Scientist: What is the starting design, and how does it sit on its target?

Colleague: It is a nanobody against a DUF4367 domain-containing protein from Clostridiaceae. All structures and effects here are computer predictions, unconfirmed by experiment.

Scientist: Numbering runs sequentially along each chain, with no antibody scheme.

The target is: MKKNASILLLIALAFTLLACKKDIPEAAYMDFITQLEEMNFSVNAEVTDKDILQGERRWLTVNETEHITVYLYDSGSSMEKDASNIDEGGTGYHNGNDSVEISWVSYPHFYKTDNIIILYVGEDETMIHALEDILGDQFAGYQG

The starting nanobody is: EVQLVESGGGLVQAGGSLRLSCVASGITISLLVLAWYRQPPGNERDWVATIGPTYTTYADSVKGRFTVSRDNAKNTLYLQMNSLEPEDTATYYCWDQRNGIWGQGTLVTVSS

Backbone model:
């Protein structure tokens, strides 16, 4: 909600506990979680701090053992821009003048849809197949 | 209430090793992005290494010589520094990205 010194501004600020920030669309993220749950995965999610990628990060624990990171962006174009910074193997990130090599604890698998990037670091074939069913092919990472 | 306390610094000869520790209190580190930075004498603070829940990254100058790790049971971040060079002389800081909190630093001096 946008404002000046009017009563409308004051009401919008009261709502804004609310409103001066970019709202991140969450529909694709919630749909992704719903699809995992419809495949009988249990999902526990928490908001956590940013890391290398620019998106807002969610940490998902799936079936109490596997972990998925979801990065949320304010638009599909913001998502695509950040996704283009990841090299094909998923082990490099290049953002303007910065270049970072990434050492993953297992195999990285990067997927994208709408305004989200999904990262699975692991080897569980059931998880990989489920992600491919929901999201299609990886755009970066280990192709197995 | 969140505190980061570094230790393990000291004087070491070139080619030697040190392990730095960063003990966190008031926050659980297991899902955090944490980093080591260093400030050489008379210079700005430089990034050294970052650790997230599933990855590590290193500055080119320390790759292959330094290893960052964490022990979630001890709520502690480590930096193992091997094959130390005089250019590694600096005050080393741990950093908690979420809270924007620095430790007070620990001095490493590498002599020839």
């Amino acid at each position: 909600m946008k404002k000046n010194a009017s009563i409308l501004l004051l009401i919008a600020l009261a709502f804004t506990l609310l409103a001066c920030k970019k709202d991140i669309p969450e529909a694709a993220y919630m749909d992704f979680i719903t699809q995992l749950e419809e495949m009988n995965f249990s999902v526990n999610a928490e908001v956590t701090d940013k890391d290398i990628l620019q998106g807002e990060r969610r940490w998902l624990t799936v079936n109490e053992t596997e972990h998925i990171t979801v990065y949320l962006y304010d638009s599909g174009s913001s998502m695509e821009k950040d996704a283009s910074n990841i090299d094909e193997g998923g082990t490099g990130y290049h953002n303007g003048n910065d270049s970072v090599e990434i050492s993953w604890v297992s195999y990285p698998h990067f997927y994208k849809t709408d305004n989200i990037i999904i990262l699975y670091v692991g080897e569980d074939e059931t998880m990989i197949h489920a992600l491919e069913d929901i999201l299609g092919d990886q755009f970066a990472g280990y192709q197995g | 209430e969140v505190q980061l306390v570094e230790s393990g610094g000291g004087l070491v000869q070139a080619g030697g090793s040190l392990r730095l520790s960063c003990v966190a209190s008031g926050i659980t580190i297991s899902l955090l992005v944490l980093a080591w930075y260093r400030q050489p004498p008379g210079n700005e603070r430089d990034w050294v290494a970052t650790i997230g829940p599933t990855y590590t990254t290193y500055a080119d100058s320390v790759k292959g010589r330094f290893t960052v790790s964490r022990d979630n049971a001890k709520n502690t971040l480590y930096l193992q520094m091997n094959s130390l060079e005089p250019e590694d002389t600096a005050t080393y800081y741990c950093w908690d990205q979420r809270n924007g909190i620095w430790g007070q630093g620990t001095l490493v001096t590498v002599s020839s």

Colleague: The binder's CDR2 lies along a target strand, with Thr54 and Thr56 making backbone-to-backbone hydrogen bonds to target Val105 and Ser103. Beside them, binder Tyr55 nestles among target Asp51, Ile52, Ile102 and Trp104. Binder Leu31 and Pro53 lean on target Trp59, while CDR3 meets the target loop around Asp49.

Scientist: The first round tries Leu32Thr in the binder's CDR1 and Arg98Pro in CDR3. What happens?

Colleague: The pair is expected to hurt. Position 32 has little contact to lose, but proline gives up arginine's hydrogen bond to the backbone of target Val47 and its contact with Thr48. Binder Val33 also loses its backbone bond to target Asp49. Proline cannot donate hydrogen bonds, which may matter beside this polar loop.

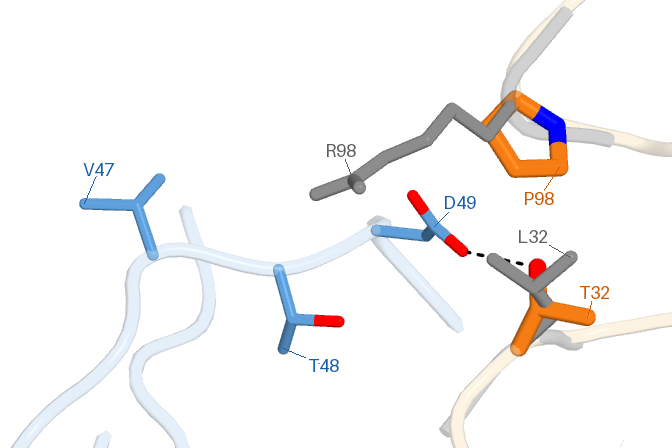
Arg98Pro and Leu32Thr near target Val47, Thr48 and Asp49, with old side chains gray, new ones orange and target residues blue. Dashes in these pictures mark polar contacts in a single prediction; only those that persist from model to model count as bonds in the text.

Scientist: What about Thr54Gln and Thr57Ile, both in CDR2?

Colleague: That design is predicted to bind more tightly and becomes the incumbent, the best so far. Gln54 keeps the backbone bond and adds contact with target Val105. Ile57 meets target Val100 and Ile102 as threonine does, but its hydrocarbon side chain plausibly suits them better. Binder Arg98 also gains a hydrogen bond to target Thr48. Either mutation could be responsible.

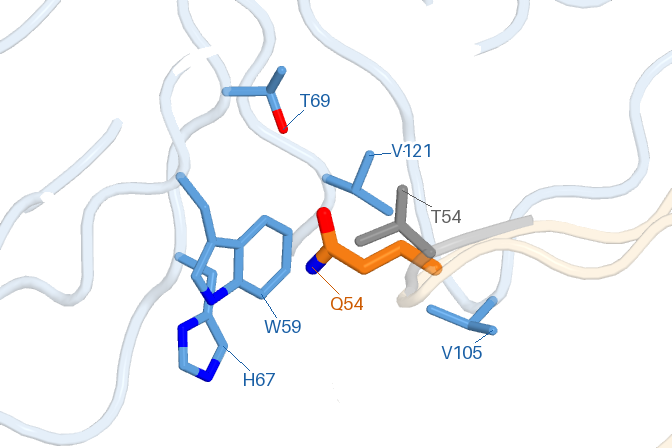
Thr54Gln near target Trp59, Val105 and Val121, with the old binder laid onto the new pose.

Scientist: And Gln54His with Tyr55Thr?

Colleague: They are computed to be strongly unfavorable. No reliable binding position emerges, so there are no new contacts to read. Threonine may be too small to fill tyrosine's place against target Ile52, Ile102 and Trp104.

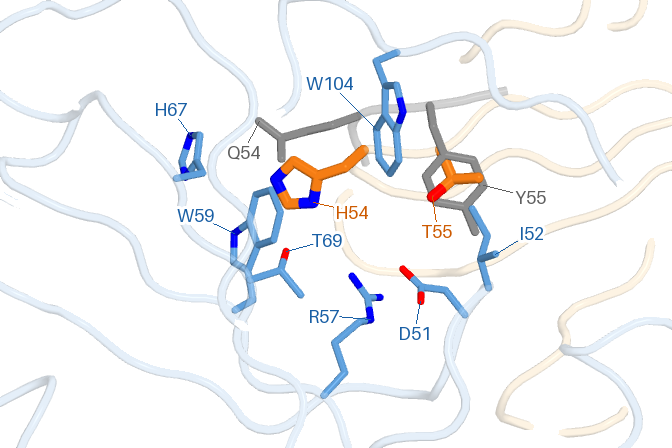
Tyr55Thr and Gln54His near target Ile52, Trp59 and Trp104, with the variant laid onto the earlier pose.

Scientist: How do Thr28Pro in CDR1 and Tyr55Trp fare?

Colleague: Together they are expected to help, and both join the incumbent. Trp55 retains tyrosine's neighbors and adds a hydrogen bond to target Asp51. Its indole offers a broad nonpolar face and an NH donor, a good match for hydrophobic residues bordered by an acid. Position 28 makes no lasting contact either way, so any contribution from proline is probably indirect.

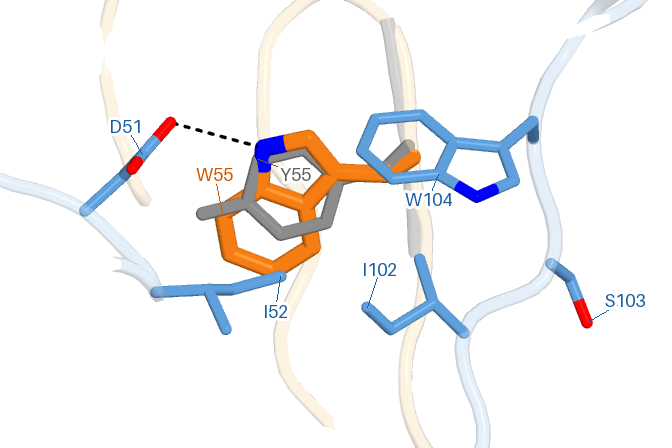
Tyr55Trp among target Asp51, Ile52, Ile102 and Trp104.

Scientist: Next come Pro53Leu and Ile57Pro, in CDR2.

Colleague: Predicted binding is far weaker, with no trustworthy arrangement of the complex. In the incumbent, these residues touch target Trp59 and the Val100 and Ile102 patch, respectively. Proline at 57 might distort the neighboring backbone pairing, though leucine could share the blame.

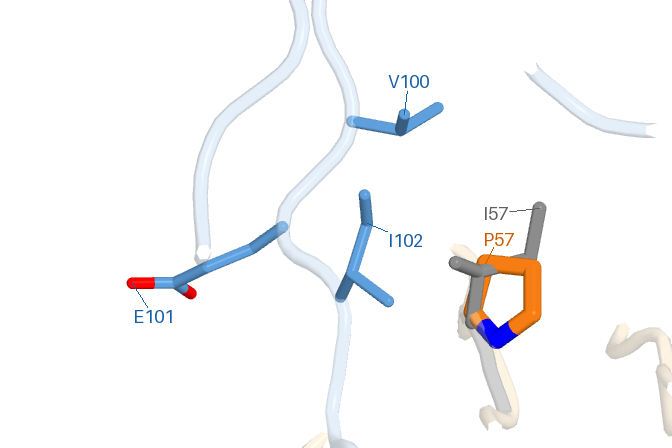
Ile57Pro near target Val100, Glu101 and Ile102, with the variant laid onto the earlier pose.

Scientist: What do Trp55Tyr and Arg98Lys do?

Colleague: They are computed to be unfavorable. Tyrosine keeps the packing but drops the hydrogen bond to target Asp51. The incumbent's Arg98 forms a salt bridge with target Asp49 and a hydrogen bond to Thr48; lysine loses both, gaining a backbone bond to Asp49. Positive charge alone apparently doesn't reproduce the contacts of arginine's broad, forked tip.

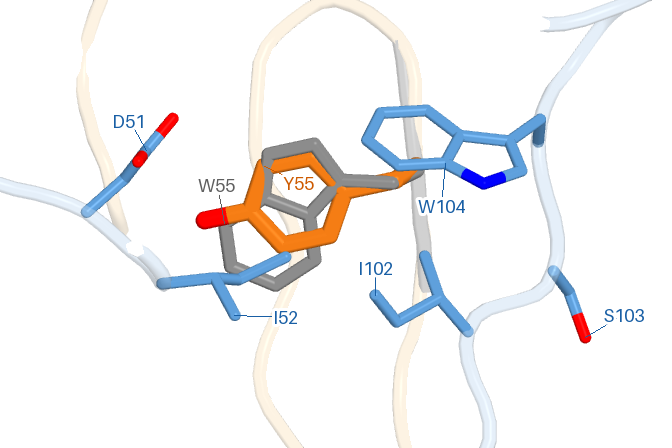
Trp55Tyr among target Asp51, Ile52, Ile102 and Trp104.

Scientist: Suppose the mutations are Gln54Asp and Ile57Thr.

Colleague: Expect them to hurt. Asp54 holds the backbone bond but trades side contact with target Val105 for Trp104, bringing a charge into largely nonpolar surroundings. Thr57 touches target Val100 but no longer Ile102. Both changes plausibly weaken hydrophobic packing.

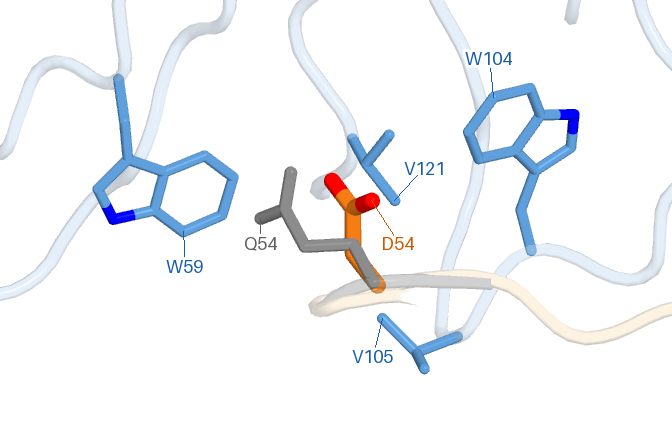
Gln54Asp near target Trp59, Trp104, Val105 and Val121, with the old binder laid onto the new pose.

Scientist: What about Leu31Glu in CDR1 with Arg98Lys?

Colleague: This variant is predicted to bind more weakly. Glu31 gives up leucine's contact with target Trp59 and sits near target Glu46, where like charges probably repel. Lys98 still touches target Asp49, but without the salt bridge or the bond to Thr48.

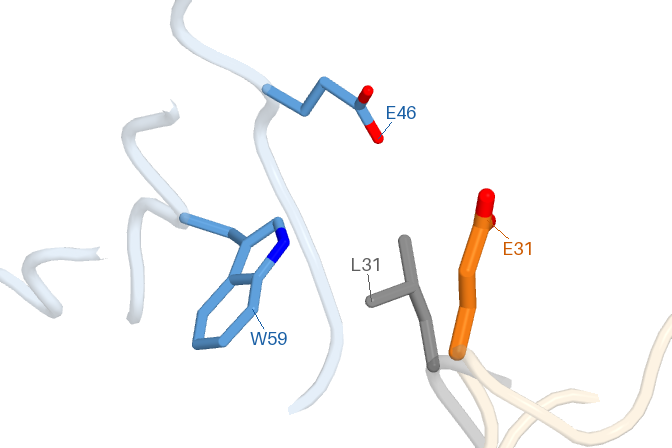
Leu31Glu near target Glu46 and Trp59.

Scientist: And Thr56Leu in CDR2 with Arg98Leu?

Colleague: That combination is expected to hurt badly. Leu56 preserves the backbone bond to target Ser103 and adds side contact there, although binder Trp55 slips off target Ile102. Leu98 puts hydrocarbon against target Asp49 and forfeits arginine's polar bonds, which seems the likelier cost.

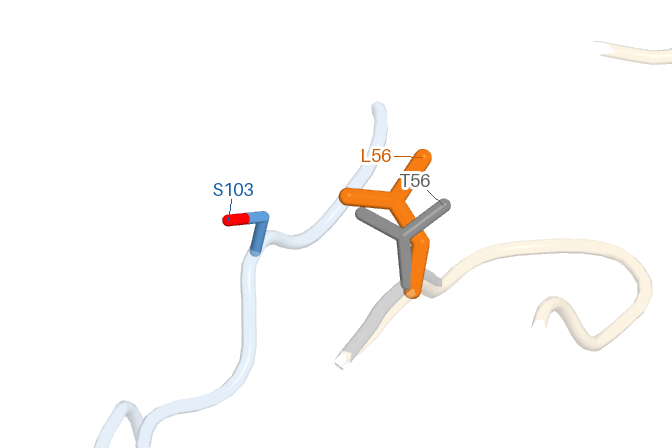
Thr56Leu beside target Ser103, with the old binder laid onto the new pose.

Scientist: What if Gln54Thr and Trp55Tyr restore those starting residues?

Colleague: The result is computed to be highly unfavorable. Thr54 touches the same target residues as glutamine, and the only evident loss is position 55's hydrogen bond to target Asp51. The contacts don't fully explain so large a drop.

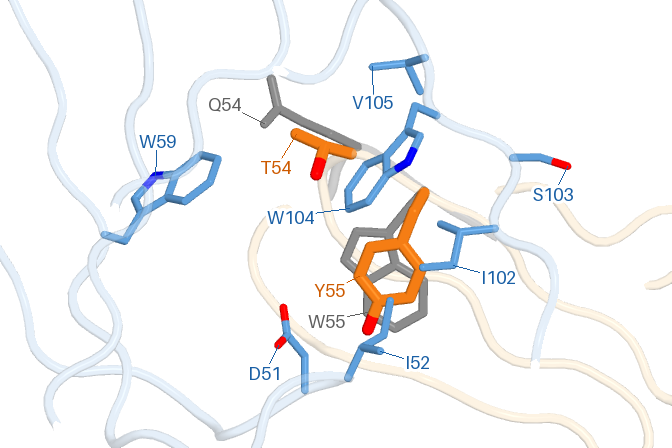
Trp55Tyr and Gln54Thr near target Asp51, Trp59 and Trp104, with the old binder laid onto the new pose.

Scientist: How about Leu31Gly with Gln54Trp?

Colleague: Much weaker binding is predicted. Trp54 reaches further, adding target residues such as His67, Thr69 and Leu119, while Gly31 trades contact with target Trp59 for a backbone bond to Arg57. Meanwhile, binder Ile57 loses target Ile102 and binder Arg98 loses its salt bridge. The bulky ring may gain its contacts at the expense of the fit elsewhere.

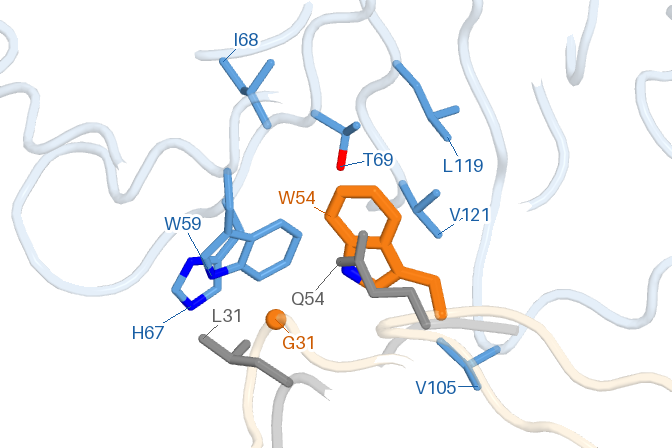
Gln54Trp and Leu31Gly near target Trp59, His67, Thr69 and Leu119.

Scientist: What comes of Val33Ile in CDR1 and Pro53Val in CDR2?

Colleague: They are computed to be favorable, giving a new incumbent. In the previous one, Val33 only grazes target Lys50 and Asp51; the longer isoleucine settles against Asp51. Val53 keeps proline's contact with target Trp59, and binder framework residue Asp46 gains a salt bridge to target Lys2. A snugger fit is plausible, but the credit can't be divided.

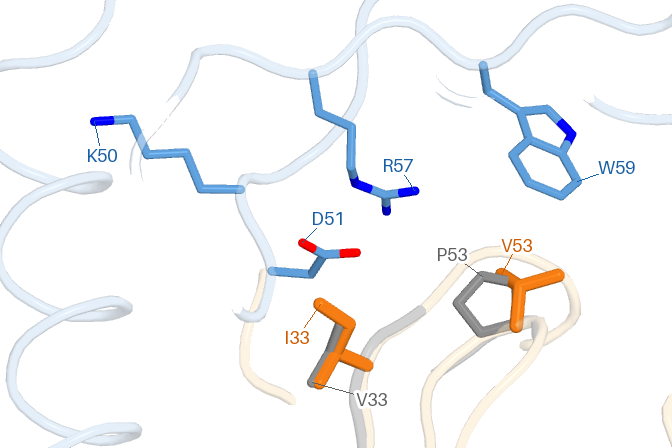
Val33Ile and Pro53Val near target Lys50, Asp51 and Trp59, with the old binder laid onto the new pose.

Scientist: Now Gln54Thr, with Gln97Asn in CDR3?

Colleague: These are expected to hurt. Thr54 loses target Trp59, and Asn97 loses glutamine's hydrogen bond to the backbone of target Lys50. Both replacements are shorter, so reach may be the problem.

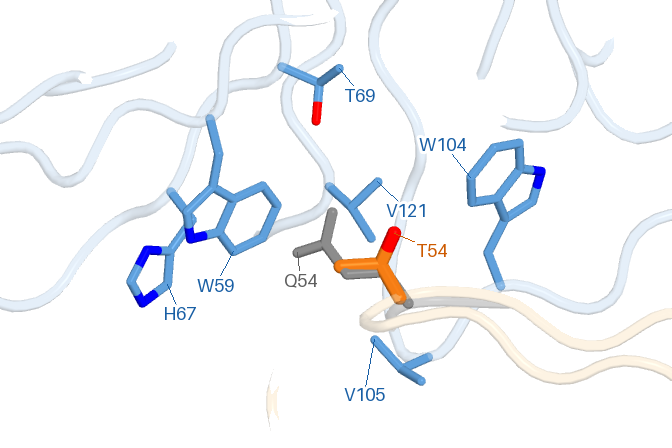
Gln54Thr near target Trp59, Val105 and Val121.

Scientist: And Thr56Trp with Arg98Lys?

Colleague: Predicted binding is about unchanged, so the incumbent stays. Trp56 adds a hydrogen bond to target Ser103 and spreads over Trp104 and Val105, while Lys98 only brushes target Asp49. The binder shifts, losing contacts with target Lys2, Leu8 and Ile102. Gains and losses may cancel.

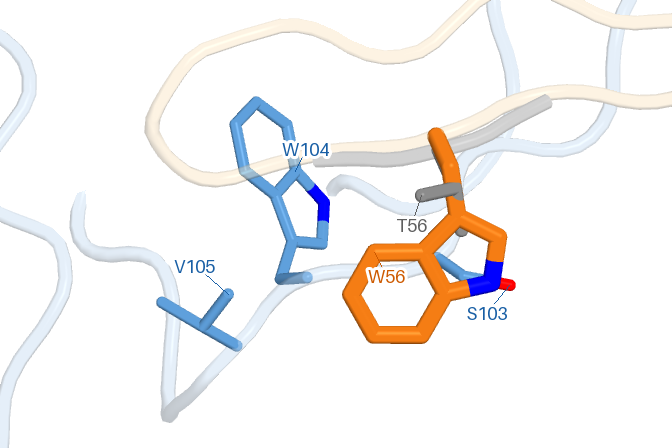
Thr56Trp beside target Ser103, Trp104 and Val105.

Scientist: What about Trp55Tyr with Gln97Trp?

Colleague: The pair is expected to hurt severely. Tyr55 loses target Asp51 altogether. Trp97 lies against that aspartate instead, but lacks glutamine's bond to the backbone of target Lys50. Binder Thr50 and Ile57 also lose target Leu8 and Val100, respectively. Ring contact seems a poor substitute for hydrogen bonds at this loop.

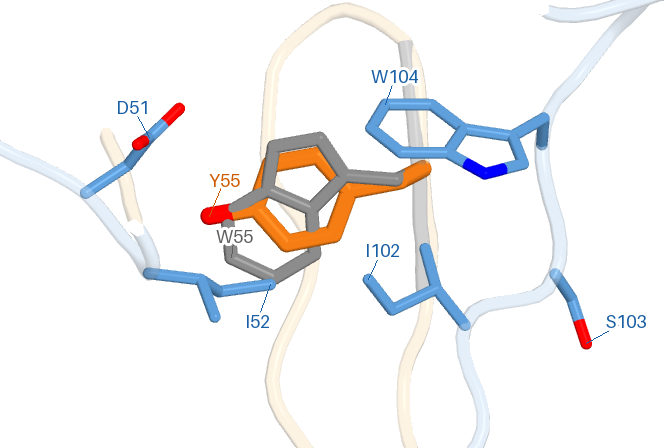
Trp55Tyr near target Asp51, Ile52, Ile102 and Trp104.

Scientist: How do Ile33Val and Gln54Val compare?

Colleague: That design is predicted to bind more weakly. Val33 again just skims target Lys50 and Asp51, and Val54 exchanges target Trp59 for Trp104. Being nonpolar is apparently not enough; length may matter at both positions.

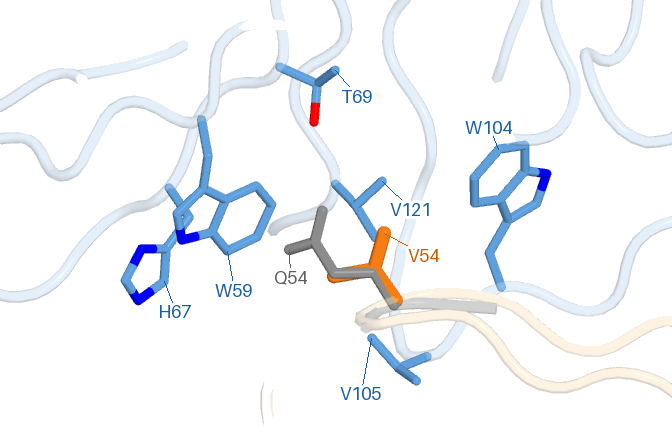
Gln54Val near target Trp59, Trp104, Val105 and Val121.

Scientist: And Thr50Gly with Gln54Arg, both in CDR2?

Colleague: They are computed to be very unfavorable, and the binder finds no dependable placement. Glycine removes the side chain that meets target Leu8, and arginine brings bulk and charge toward target Trp59, Val105 and Val121. Either could disrupt the fit, but that is conjecture.

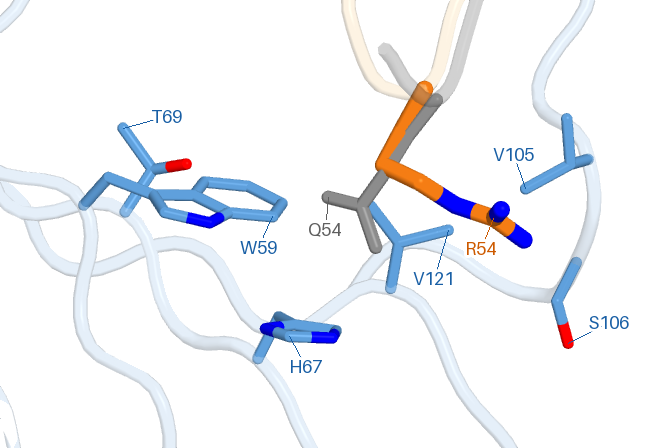
Gln54Arg near target Trp59, Val105 and Val121, with the variant laid onto the earlier pose.

Scientist: What about Leu31Gln with Thr56Val?

Colleague: They are expected to make little difference, and the incumbent stands. Val56 keeps the bond to target Ser103, which needs only backbone atoms. Gln31 scarcely reaches target Trp59, and contacts with target Lys2 and Leu8 disappear, suggesting that none of these is essential.

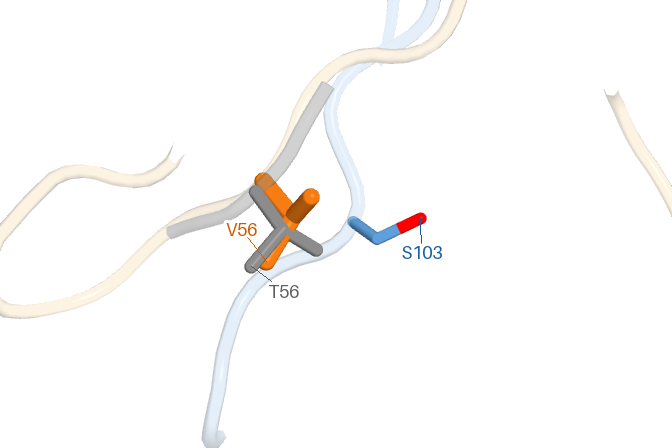
Thr56Val beside target Ser103.

Scientist: Which design comes out best overall?

Colleague: The one carrying Thr28Pro, Val33Ile, Pro53Val, Thr54Gln, Tyr55Trp and Thr57Ile. It is predicted to bind far more tightly than the start, with a confidently modelled interface.

Its sequence is: EVQLVESGGGLVQAGGSLRLSCVASGIPISLLILAWYRQPPGNERDWVATIGVQWTIYADSVKGRFTVSRDNAKNTLYLQMNSLEPEDTATYYCWDQRNGIWGQGTLVTVSS

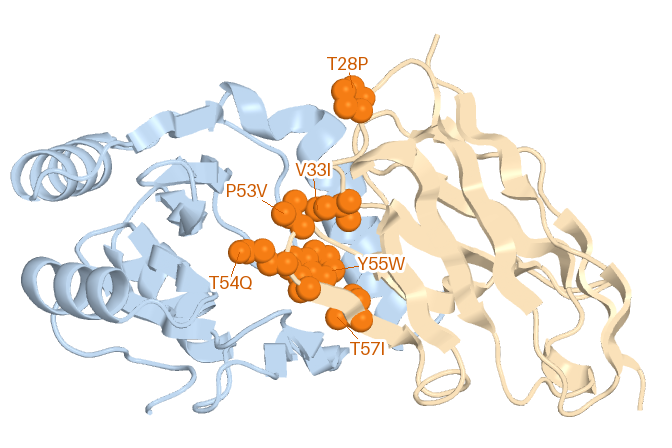
The final complex, with the target pale blue, the binder pale orange and side chains that differ from the start as orange spheres.

Scientist: So what does this target want from a binder?

Colleague: The predictions favor a CDR2 paired by its backbone with target Ser103 and Val105. Along it, they prefer a compact valine at 53 against target Trp59, and an uncharged, slender glutamine at 54 spanning target Trp59, Val105 and Val121. At 55 they favor tryptophan, which covers a hydrophobic patch while bonding to target Asp51, and at 57 isoleucine against target Val100 and Ile102. Position 56 appears more tolerant.

At the target's Asp49 loop, they favor binder Ile33 for reach, Gln97 for a hydrogen bond and Arg98 for its salt bridge and hydrogen bond. Binder Trp47, Thr50 and Trp95 add contact with the helix bearing target Leu8 and Ala12.

They argue against charge or large rings at binder position 54, smaller residues at 55, proline at 57, an acid at 31 and nonpolar replacements at 98. Because the mutations come in pairs, each individual preference remains an inference.